The target is the Rab-GAP TBC domain of zebrafish Protein broad-minded.

Target sequence: YVEMLLKAEVPLVFSAFRMSGFTPSQICVQWLGQCFWNYLDWPEICQYVTTCVIMGPDYQVYMCVSALRHLQQDILQHTQTQDLQVFLKEEPIQGFRVSNYLEYMEGLERSYR

Starting antibody Fv, with heavy (HC) and light (LC) chains each numbered sequentially: VH: QVQLQESGPGLVKPSETLSLTCTVSGFSVSSYNLHWVRQAPGKGLEWLGVIYSSGNTYYNTPFTSRLTISVDTSKNQFSLKLSSVTAADTAVYYCARRYRTYLDHWGQGTLVTVSS VL: EIVLTQSPDFQSVTPKEKVTITCRASQSVRKYVHWYQQKPDQSPKLLIKHASKLESGIPSRFSGSGSGTDFTLTINSLEAEDAATYYCQQGYSSLWTFGQGTKLEIK

Structure prediction before any mutation:
């Protein structure tokens, strides 16, 4: 499901995952399973949880797509599987704000629900 | 090769807006996250903020109301505007390119003096 | 805000000696500490990334260690060209911070 959205919305990132052998589902399961703990600052974690409660659980997936969209150029700079996996699993998602992607996520809901 | 170069007025009057441009070569401003850092004379480095390749910005807390970082992809430049300056804003201003969580390339810096 | 405190603020050292500079974070920053060298009238230059990884082109006499809150930059055999100010930087939070700097002078 996330992989279909990523192919449609961020195809260069989707291609980078395919070439690396690391999957979008692997990082999304980790991010969502931790509620973005260690990836986002506490106020943004609160905003994420509030958004999912108000807007519905599908926003968990739209949140992951938005985070990967935010990181697109950083992801494309990694040329090896080990570098991409280390980058996504270990590094914080810096500069991401839920408020900057709310309209985008609403558009994803309208287009793909 | 990767280069960054700051440019702008060296003298700015108090209460006015400080405006600087960083011209880059060897990479596209649209492909990297780009930072401004400053250094008051005889003092340490102070992080000002970043513009992400997504277009989003993140500013250091004291500058949230006064700082604007923007990008001009057609000119391969990014810029800084700092409004309502005082003598405390006198510093050398650096533009820098980010890789991962560090700054791998820096401009040479430009001194901006805030004085009547 | 994550505060980085360097020690010492200033050190005058003899060539060929070993120099150790510390950086302490107010909370864990894991391995996301980086070290920069700034020579007089020059822009900063990256030395060490991710606490311990030497940047390409940096002499092997420089090394770094640490994780969490305590980090160390070491110069094993100081050379005259190493007279500079050294800064640590954390990149763990979205709000980056630098240490106050450590100035090294050569006797």
């Amino acid at each position: 499901y996330v992989e279909m959205l990523l192919k449609a919305e961020v195809p260069l990132v989707f291609s980078a995952f395919r070439m690396s052998g690391f999957t979008p589902s692997q990082i999304c399961v980790q991010w969502l399973g931790q509620c973005f703990w260690n990836y986002l600052d506490w106020p943004e974690i609160c905003q994420y949880v509030t958004t999912c409660v108000i807007m519905g659980p599908d926003y968990q997936v739209y949140m992951c797509v938005s985070a990967l969209r935010h990181l697109q150029q950083d992801i494309l700079q990694h040329t090896q599987t080990q570098d991409l996996q280390v980058f996504l699993k270990e590094e914080p998602i810096q500069g991401f704000r839920v408020s900057n992607y709310l309209e985008y996520m609403e558009g994803l809901e309208r287009s793909y629900r | 090769q990767v280069q960054l170069q700051e440019s702008g007025p060296g003298l700015v009057k108090p209460s006015e807006t400080l405006s600087l441009t960083c011209t880059v070569s060897g990479f596209s401003v649209s492909s990297y996250n780009l930072h401004w850092v400053r250094q008051a004379p005889g003092k340490g480095l102070e992080w000002l903020g970043v513009i992400y390749s997504s277009g989003n910005t993140y500013y250091n807390t004291p500058f949230t109301s006064r700082l604007t970082i923007s990008v001009d992809t057609s000119k391969n430049q990014f810029s800084l505007k700092l409004s309502s300056v005082t003598a405390a804003d006198t510093a050398v201003y650096y533009c820098a390119r980010r890789y991962r969580t560090y700054l791998d390339h820096w401009g040479q810096g430009t001194l901006v003096t805030v004085s009547s | 805000e994550i505060v980085l405190t360097q020690s010492p603020d200033f050190q005058s050292v003899t060539p060929k000696e070993k120099v150790t500079i510390t950086c302490r974070a107010s909370q864990s920053v894991r391995k996301y500490v980086h070290w920069y060298q700034q020579k007089p009238d020059q822009s900063p230059k990256l030395l060490i990334k991710h606490a311990s990884k030497l940047e390409s082109g940096i002499p092997s006499r420089f090394s770094g260690s640490g994780s969490g809150t305590d980090f160390t930059l070491t110069i094993n055999s100081l050379e005259a060209e190493d007279a500079a100010t050294y800064y640590c930087q954390q990149g763990y939070s979205s709000l980056w911070t630098f240490g106050q700097g450590t100035k090294l002078e050569i006797k």

All structures and binding effects here are predictions; none has been measured.

Could HC R98Q together with LC W96S boost binding to the target? Yes, predicted binding improves, and this design becomes the incumbent, the one to build on and beat. Both original residues hydrogen-bond to target Q94. The glutamine keeps that bond without a positive charge, while the small serine makes no lasting contact. Less crowding around target Q94 may help, but neither replacement can take the credit alone.

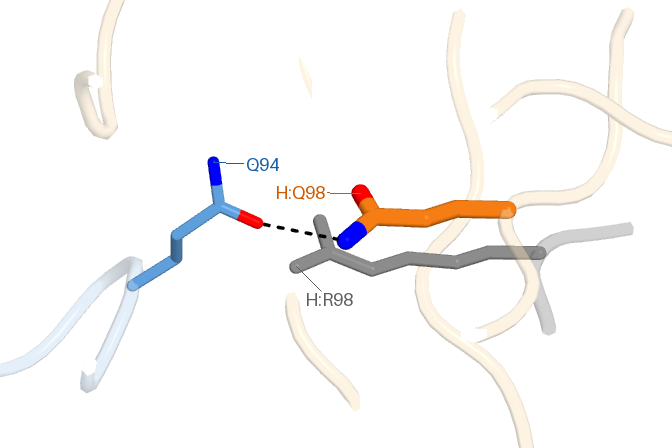
HC R98Q beside target Q94, with the old side chain in gray, the new one in orange and the target in blue. Here and below, any dashes link polar atoms that lie close in one sampled model; a bond that most other predictions lack is treated as absent in the text.

Is HC N33Y good or bad for binding? Neither, by the prediction, so the incumbent stays. The CDR-H1 asparagine only grazes target D74, whereas tyrosine lies against it and forms a hydrogen bond. Contacts with target Q73, Q77 and H78 drop away, perhaps cancelling the gain.

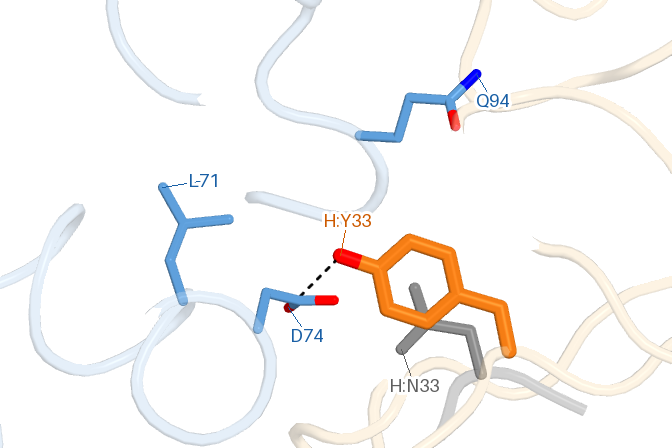
HC N33Y with target L71, D74 and Q94.

Does HC R100L reduce the binder's affinity? Yes, predicted affinity falls sharply, and the arginine stays. From CDR-H3 it forms a salt bridge with target E91 and a hydrogen bond with target H78. A leucine side chain can do neither, which may explain the fall, though this design yields no reliable bound structure to inspect.

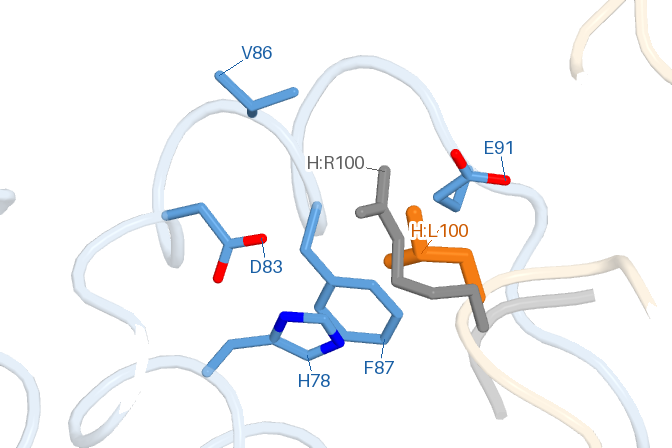
HC R100L with target H78, D83, V86, F87 and E91.

Could LC H50R cost the binder some of its grip? Yes, the modelled grip loosens, and the replacement is dropped. The CDR-L2 histidine just brushes target E91. Arginine could in principle pair with that acid, but it settles on no partner, and LC Y32 stops packing against the same glutamate. A nearby opposite charge does not guarantee a salt bridge.

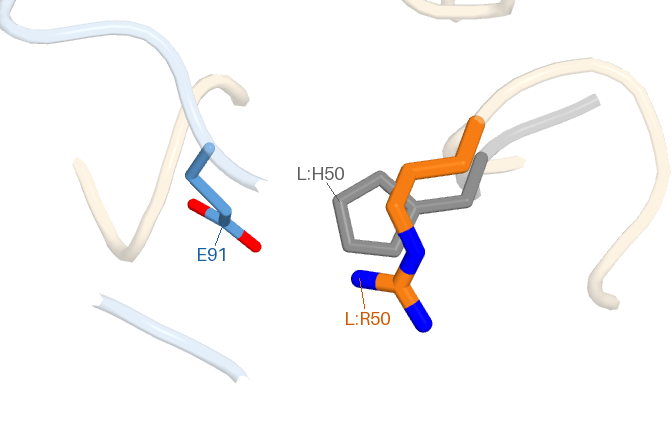
LC H50R with target E91.

Could HC Y32S boost affinity? Yes, computed binding strengthens, giving a new incumbent. The CDR-H1 tyrosine rests on target Q77, while serine has no persistent contact. However, HC N33 regains a hydrogen bond to target D74, and HC Y52 again packs against target H70. Removing the ring may let its neighbours sit better along this helix.

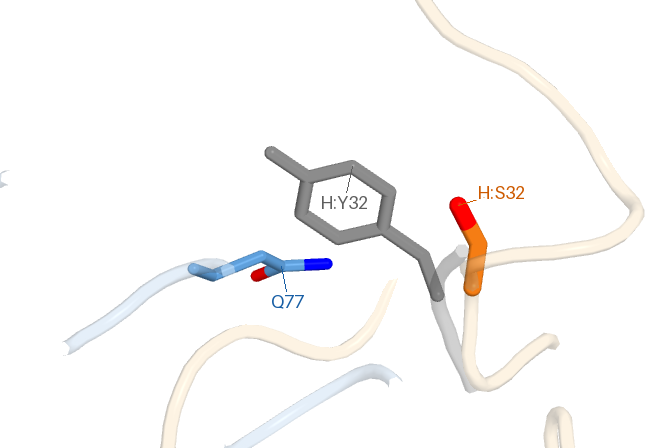
HC Y32S with target Q77.

Good or bad for binding: LC S93R? Neither, as modelled, and the incumbent holds. The CDR-L3 serine hydrogen-bonds to target D41. Arginine instead lies against that aspartate, without a salt bridge, and bonds to the backbone of target L40. With other contacts both gained and lost, it looks like an even trade.

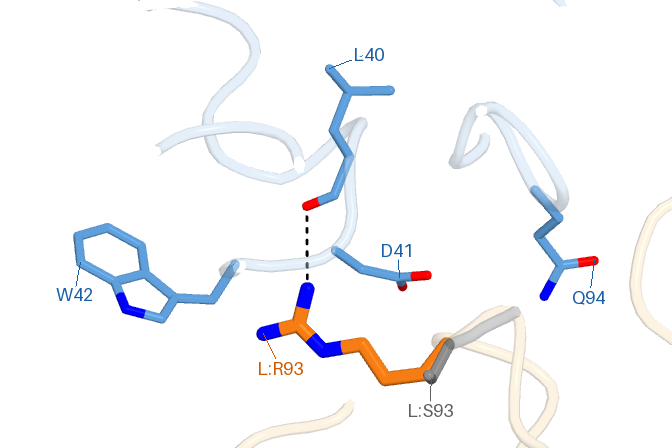
LC S93R with target L40, D41, W42 and Q94.

Does HC R100L reduce affinity now that HC S32 is in place? Yes, the predicted loss is again large, and the design is set aside. Leucine packs against target F87 and E91, but the salt bridge and the contact with target H78 are gone, as is the bond from LC R30 to the backbone of target E90. Hydrophobic packing seems a poor substitute in this setting.

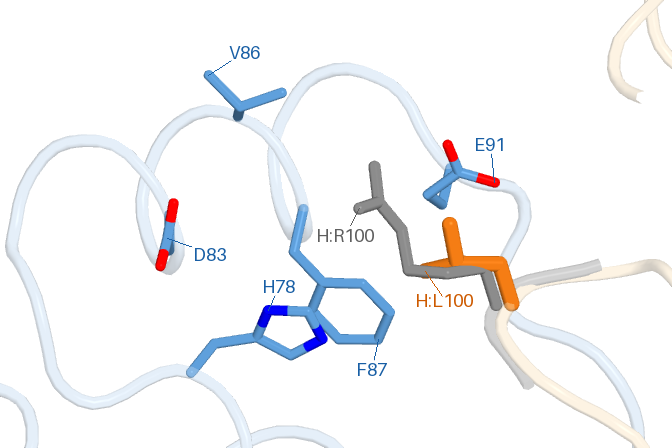
HC R100L among target H78, F87, E91 and their neighbours.

Could HC N56E loosen the binder's hold? Yes, the hold is predicted to weaken, so asparagine stays. In CDR-H2, glutamate gains a salt bridge with target R97 and still bonds to target N100, but gives up packing on target H70 and a hydrogen bond to the backbone of target G95. Asparagine can donate hydrogen bonds where a carboxylate cannot, which may be part of the cost.

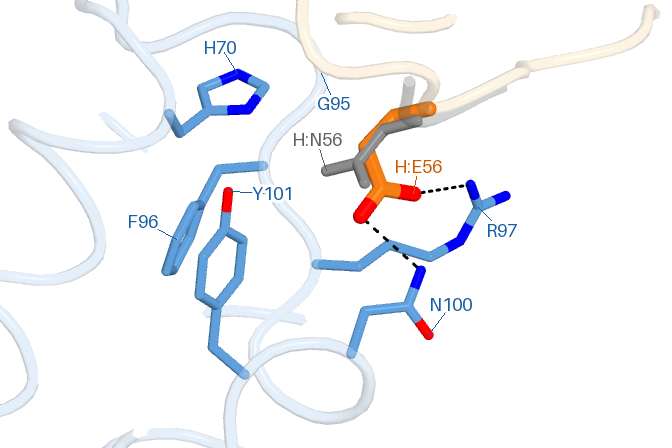
HC N56E with target H70, G95, R97 and N100.

Could restoring two starting residues, through HC S32Y and HC Q98R, boost binding? No, predicted binding declines, and the incumbent stands. Tyrosine returns to target Q77, and arginine bonds to target Q94 just as glutamine does. The result fits the earlier advantage of HC S32, but does not reveal what HC position 98 contributes alone.

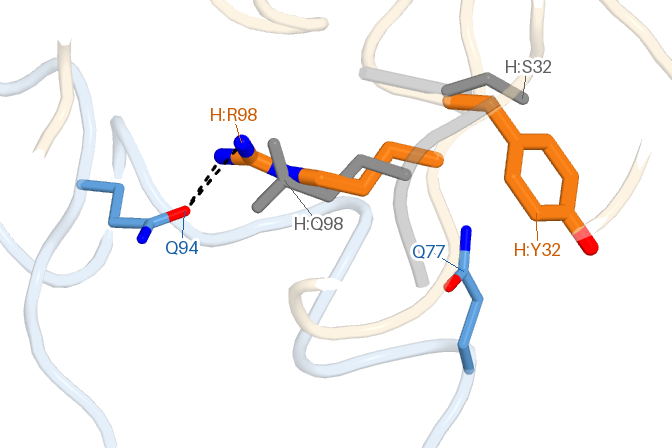
HC S32Y and HC Q98R with target Q77 and Q94.

Is HC Y52T good or bad for binding? Very bad, according to the prediction, and it is discarded. The CDR-H2 tyrosine spans target H70, Q94 and G95, touching both a helix and a loop. Threonine is probably too short to do so, although its complex is too uncertain for contacts to be read.

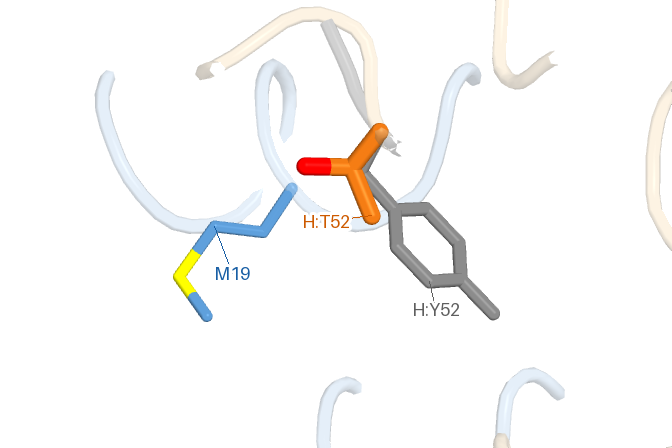
HC Y52T, with the old binder laid onto the new pose and target M19 drawn.

Does LC Y32H reduce affinity? Yes, computed affinity decreases, so the tyrosine remains. Both CDR-L1 rings bond to the backbone of target E90 and pack against target E91 and P92, so local contacts do not explain the result. Farther off, HC Y52 and HC S54 lose touch with target H70, which could reflect a shift in how the binder sits.

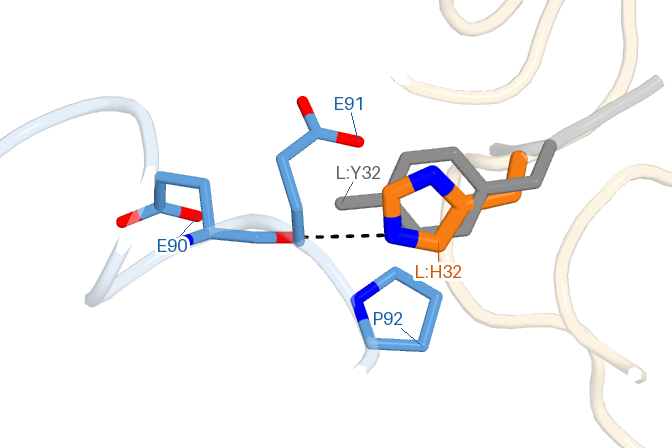
LC Y32H with target E90, E91 and P92.

Could HC Y58W cost the binder some grip? No, the modelled grip tightens, and this becomes the incumbent. At this CDR-H2 position, tryptophan keeps the packing against target G95 and R97 and extends to target E44, while the hydrogen bond moves from the backbone of target F96 to that of G95. The broader ring plausibly covers this surface more fully.

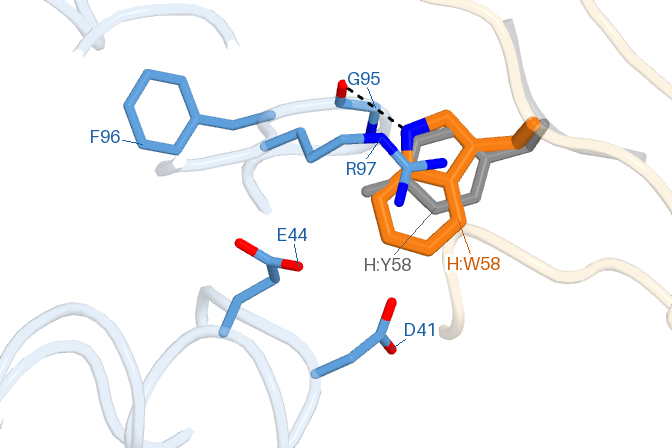
HC Y58W with target D41, E44, G95, F96 and R97.

Could HC S31N plus HC R100L boost binding? No, predicted binding stays about level, and neither is kept. In CDR-H1, asparagine repeats the serine's contacts with target Q73 and Q77. Leucine loses the salt bridge but packs against target H78, F87 and E91. Keeping that histidine contact may soften the earlier penalty, though the influence of HC N31 cannot be separated from that of the newly present HC W58.

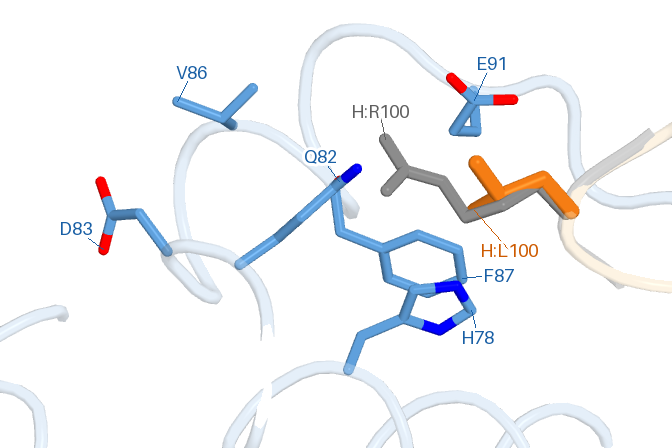
HC R100L with target H78, Q82, F87 and E91.

Good or bad for binding: HC W58D? Bad, as computed, so tryptophan stays. Aspartate forms a salt bridge with target R97 but sacrifices the ring's packing on target E44, G95 and R97, along with its bond to the backbone. Covering this patch appears to matter more than pairing with its arginine.

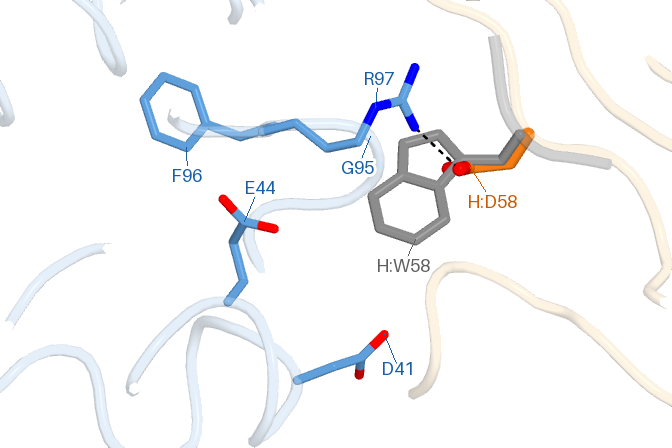
HC W58D with target D41, E44, G95, F96 and R97.

Does HC N56T with HC R100L reduce affinity? No, predicted affinity is roughly steady, and the incumbent is unchanged. Threonine preserves the hydrogen bond to target N100 and leans on target R97, while letting go of target H70 and G95. Leucine again trades the salt bridge for packing that includes target H78 and F87. Both designs that tolerate it carry HC W58, which is suggestive, but each has a second replacement too.

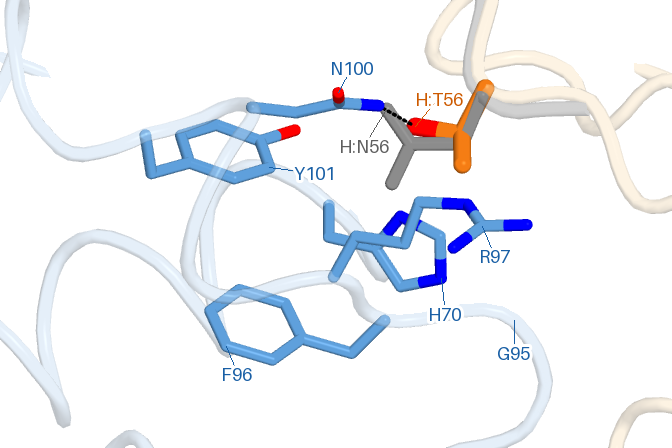
HC N56T with target H70, G95, R97 and N100.

Could HC S30I weaken the grip? No, the modelled grip is much as before, and serine is retained. Either residue only skims target Q73 from CDR-H1, so the added hydrophobic bulk seems to have little to act on.

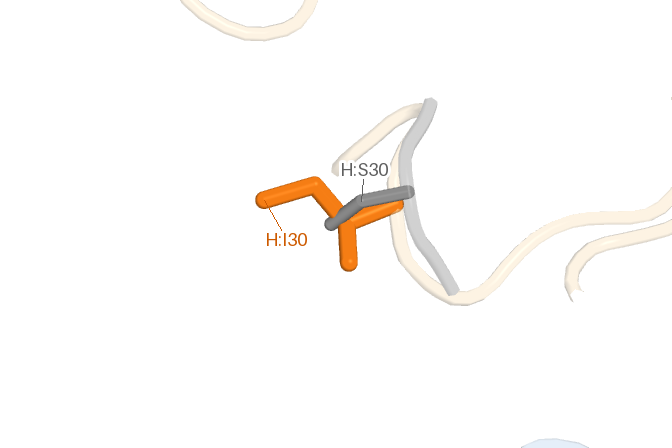
HC S30I, with no target residue near enough to draw.

Could LC R30H boost affinity? No, it is expected to stay about level, leaving the incumbent in place. The CDR-L1 arginine bonds to the backbones of target N38 and E90, whereas histidine engages only the former residue. A new salt bridge between HC R100 and target D83 may make up the difference.

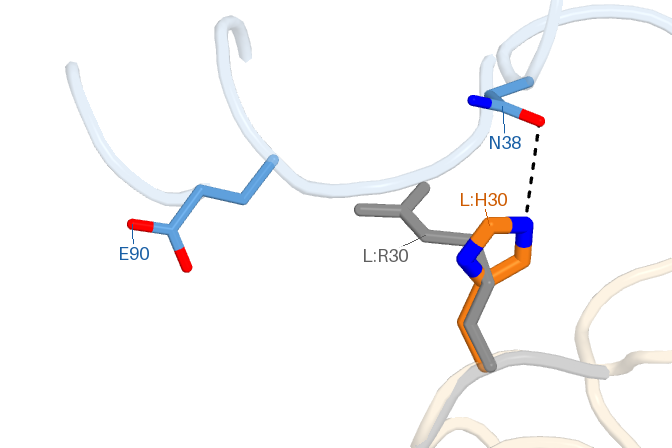
LC R30H with target N38 and E90.

Are HC Y99Q and LC S94Y together good or bad for binding? Bad, in the prediction, and both are dropped. HC position 99 is marginal to the interface before and after. The new CDR-L3 tyrosine packs widely, against target L40, D41, E44 and Q94 through F96, but neighbouring LC S93 loses its backbone bond to target Q94. The ring may disturb the loop, though neither replacement can be blamed alone.

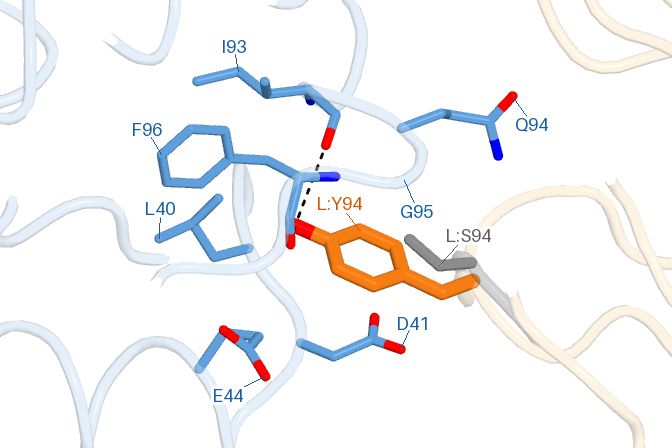
LC S94Y with target L40, D41, E44 and I93 through F96.

Does HC Y99K reduce affinity? No, computed affinity holds about steady, and the incumbent stays. The CDR-H3 tyrosine hardly reaches target Q77 and H78, and lysine finds no stable partner, so there is probably little to lose here.

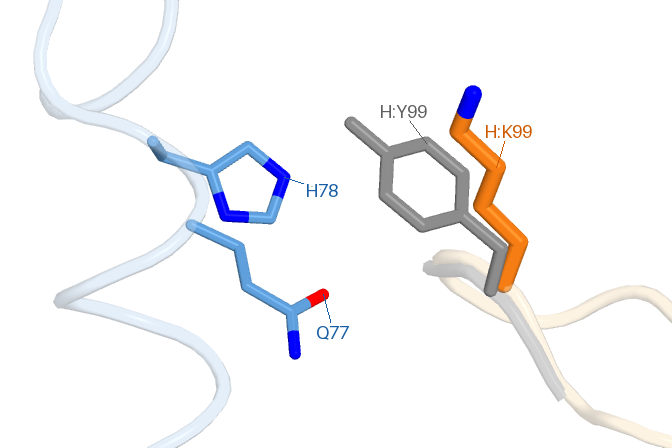
HC Y99K with target Q77 and H78.

The best design overall carries HC Y32S, HC Y58W, HC R98Q and LC W96S. It is predicted to bind far better than the starting antibody, with moderate confidence in the modelled interface.

Final sequence: VH: QVQLQESGPGLVKPSETLSLTCTVSGFSVSSSNLHWVRQAPGKGLEWLGVIYSSGNTWYNTPFTSRLTISVDTSKNQFSLKLSSVTAADTAVYYCARQYRTYLDHWGQGTLVTVSS VL: EIVLTQSPDFQSVTPKEKVTITCRASQSVRKYVHWYQQKPDQSPKLLIKHASKLESGIPSRFSGSGSGTDFTLTINSLEAEDAATYYCQQGYSSLSTFGQGTKLEIK

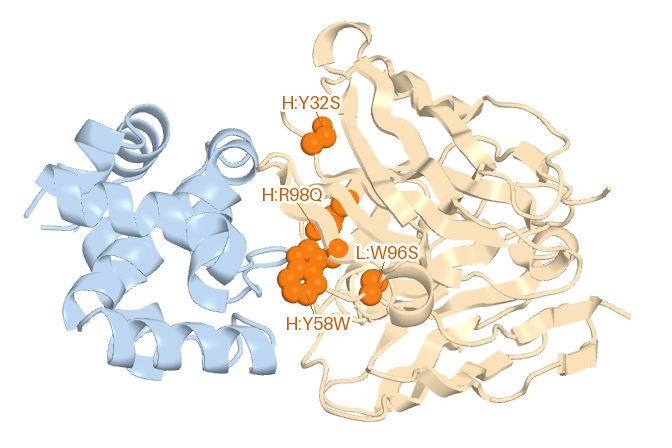
The final complex, with the target in pale blue, the binder in pale orange and side chains that differ from the start as orange spheres.

So what does this target want? The predictions favor a binder that covers the target's E90 to R97 stretch with aromatic rings: tyrosine at HC 52, tryptophan at HC 58 and tyrosine at LC 32. Polar contacts complete the fit, with HC Q98 and the CDR-L3 backbone bonding to target Q94, and a neutral polar residue at HC 56 bonding to target N100. Small serine is favored at HC 32, and at LC 96 in combination with HC Q98. Arginine at HC 100, paired with target E91, is the safer choice, since leucine is tolerated only in some combinations.

The predictions argue against shrinking those key rings, placing acids at HC 56 or HC 58 to meet target R97, and putting arginine at LC 50. Bulk at LC 94 deserves caution, while the single replacements at HC 30 and HC 99 matter little. On this surface, a new salt bridge or a larger footprint does not by itself bring stronger predicted binding.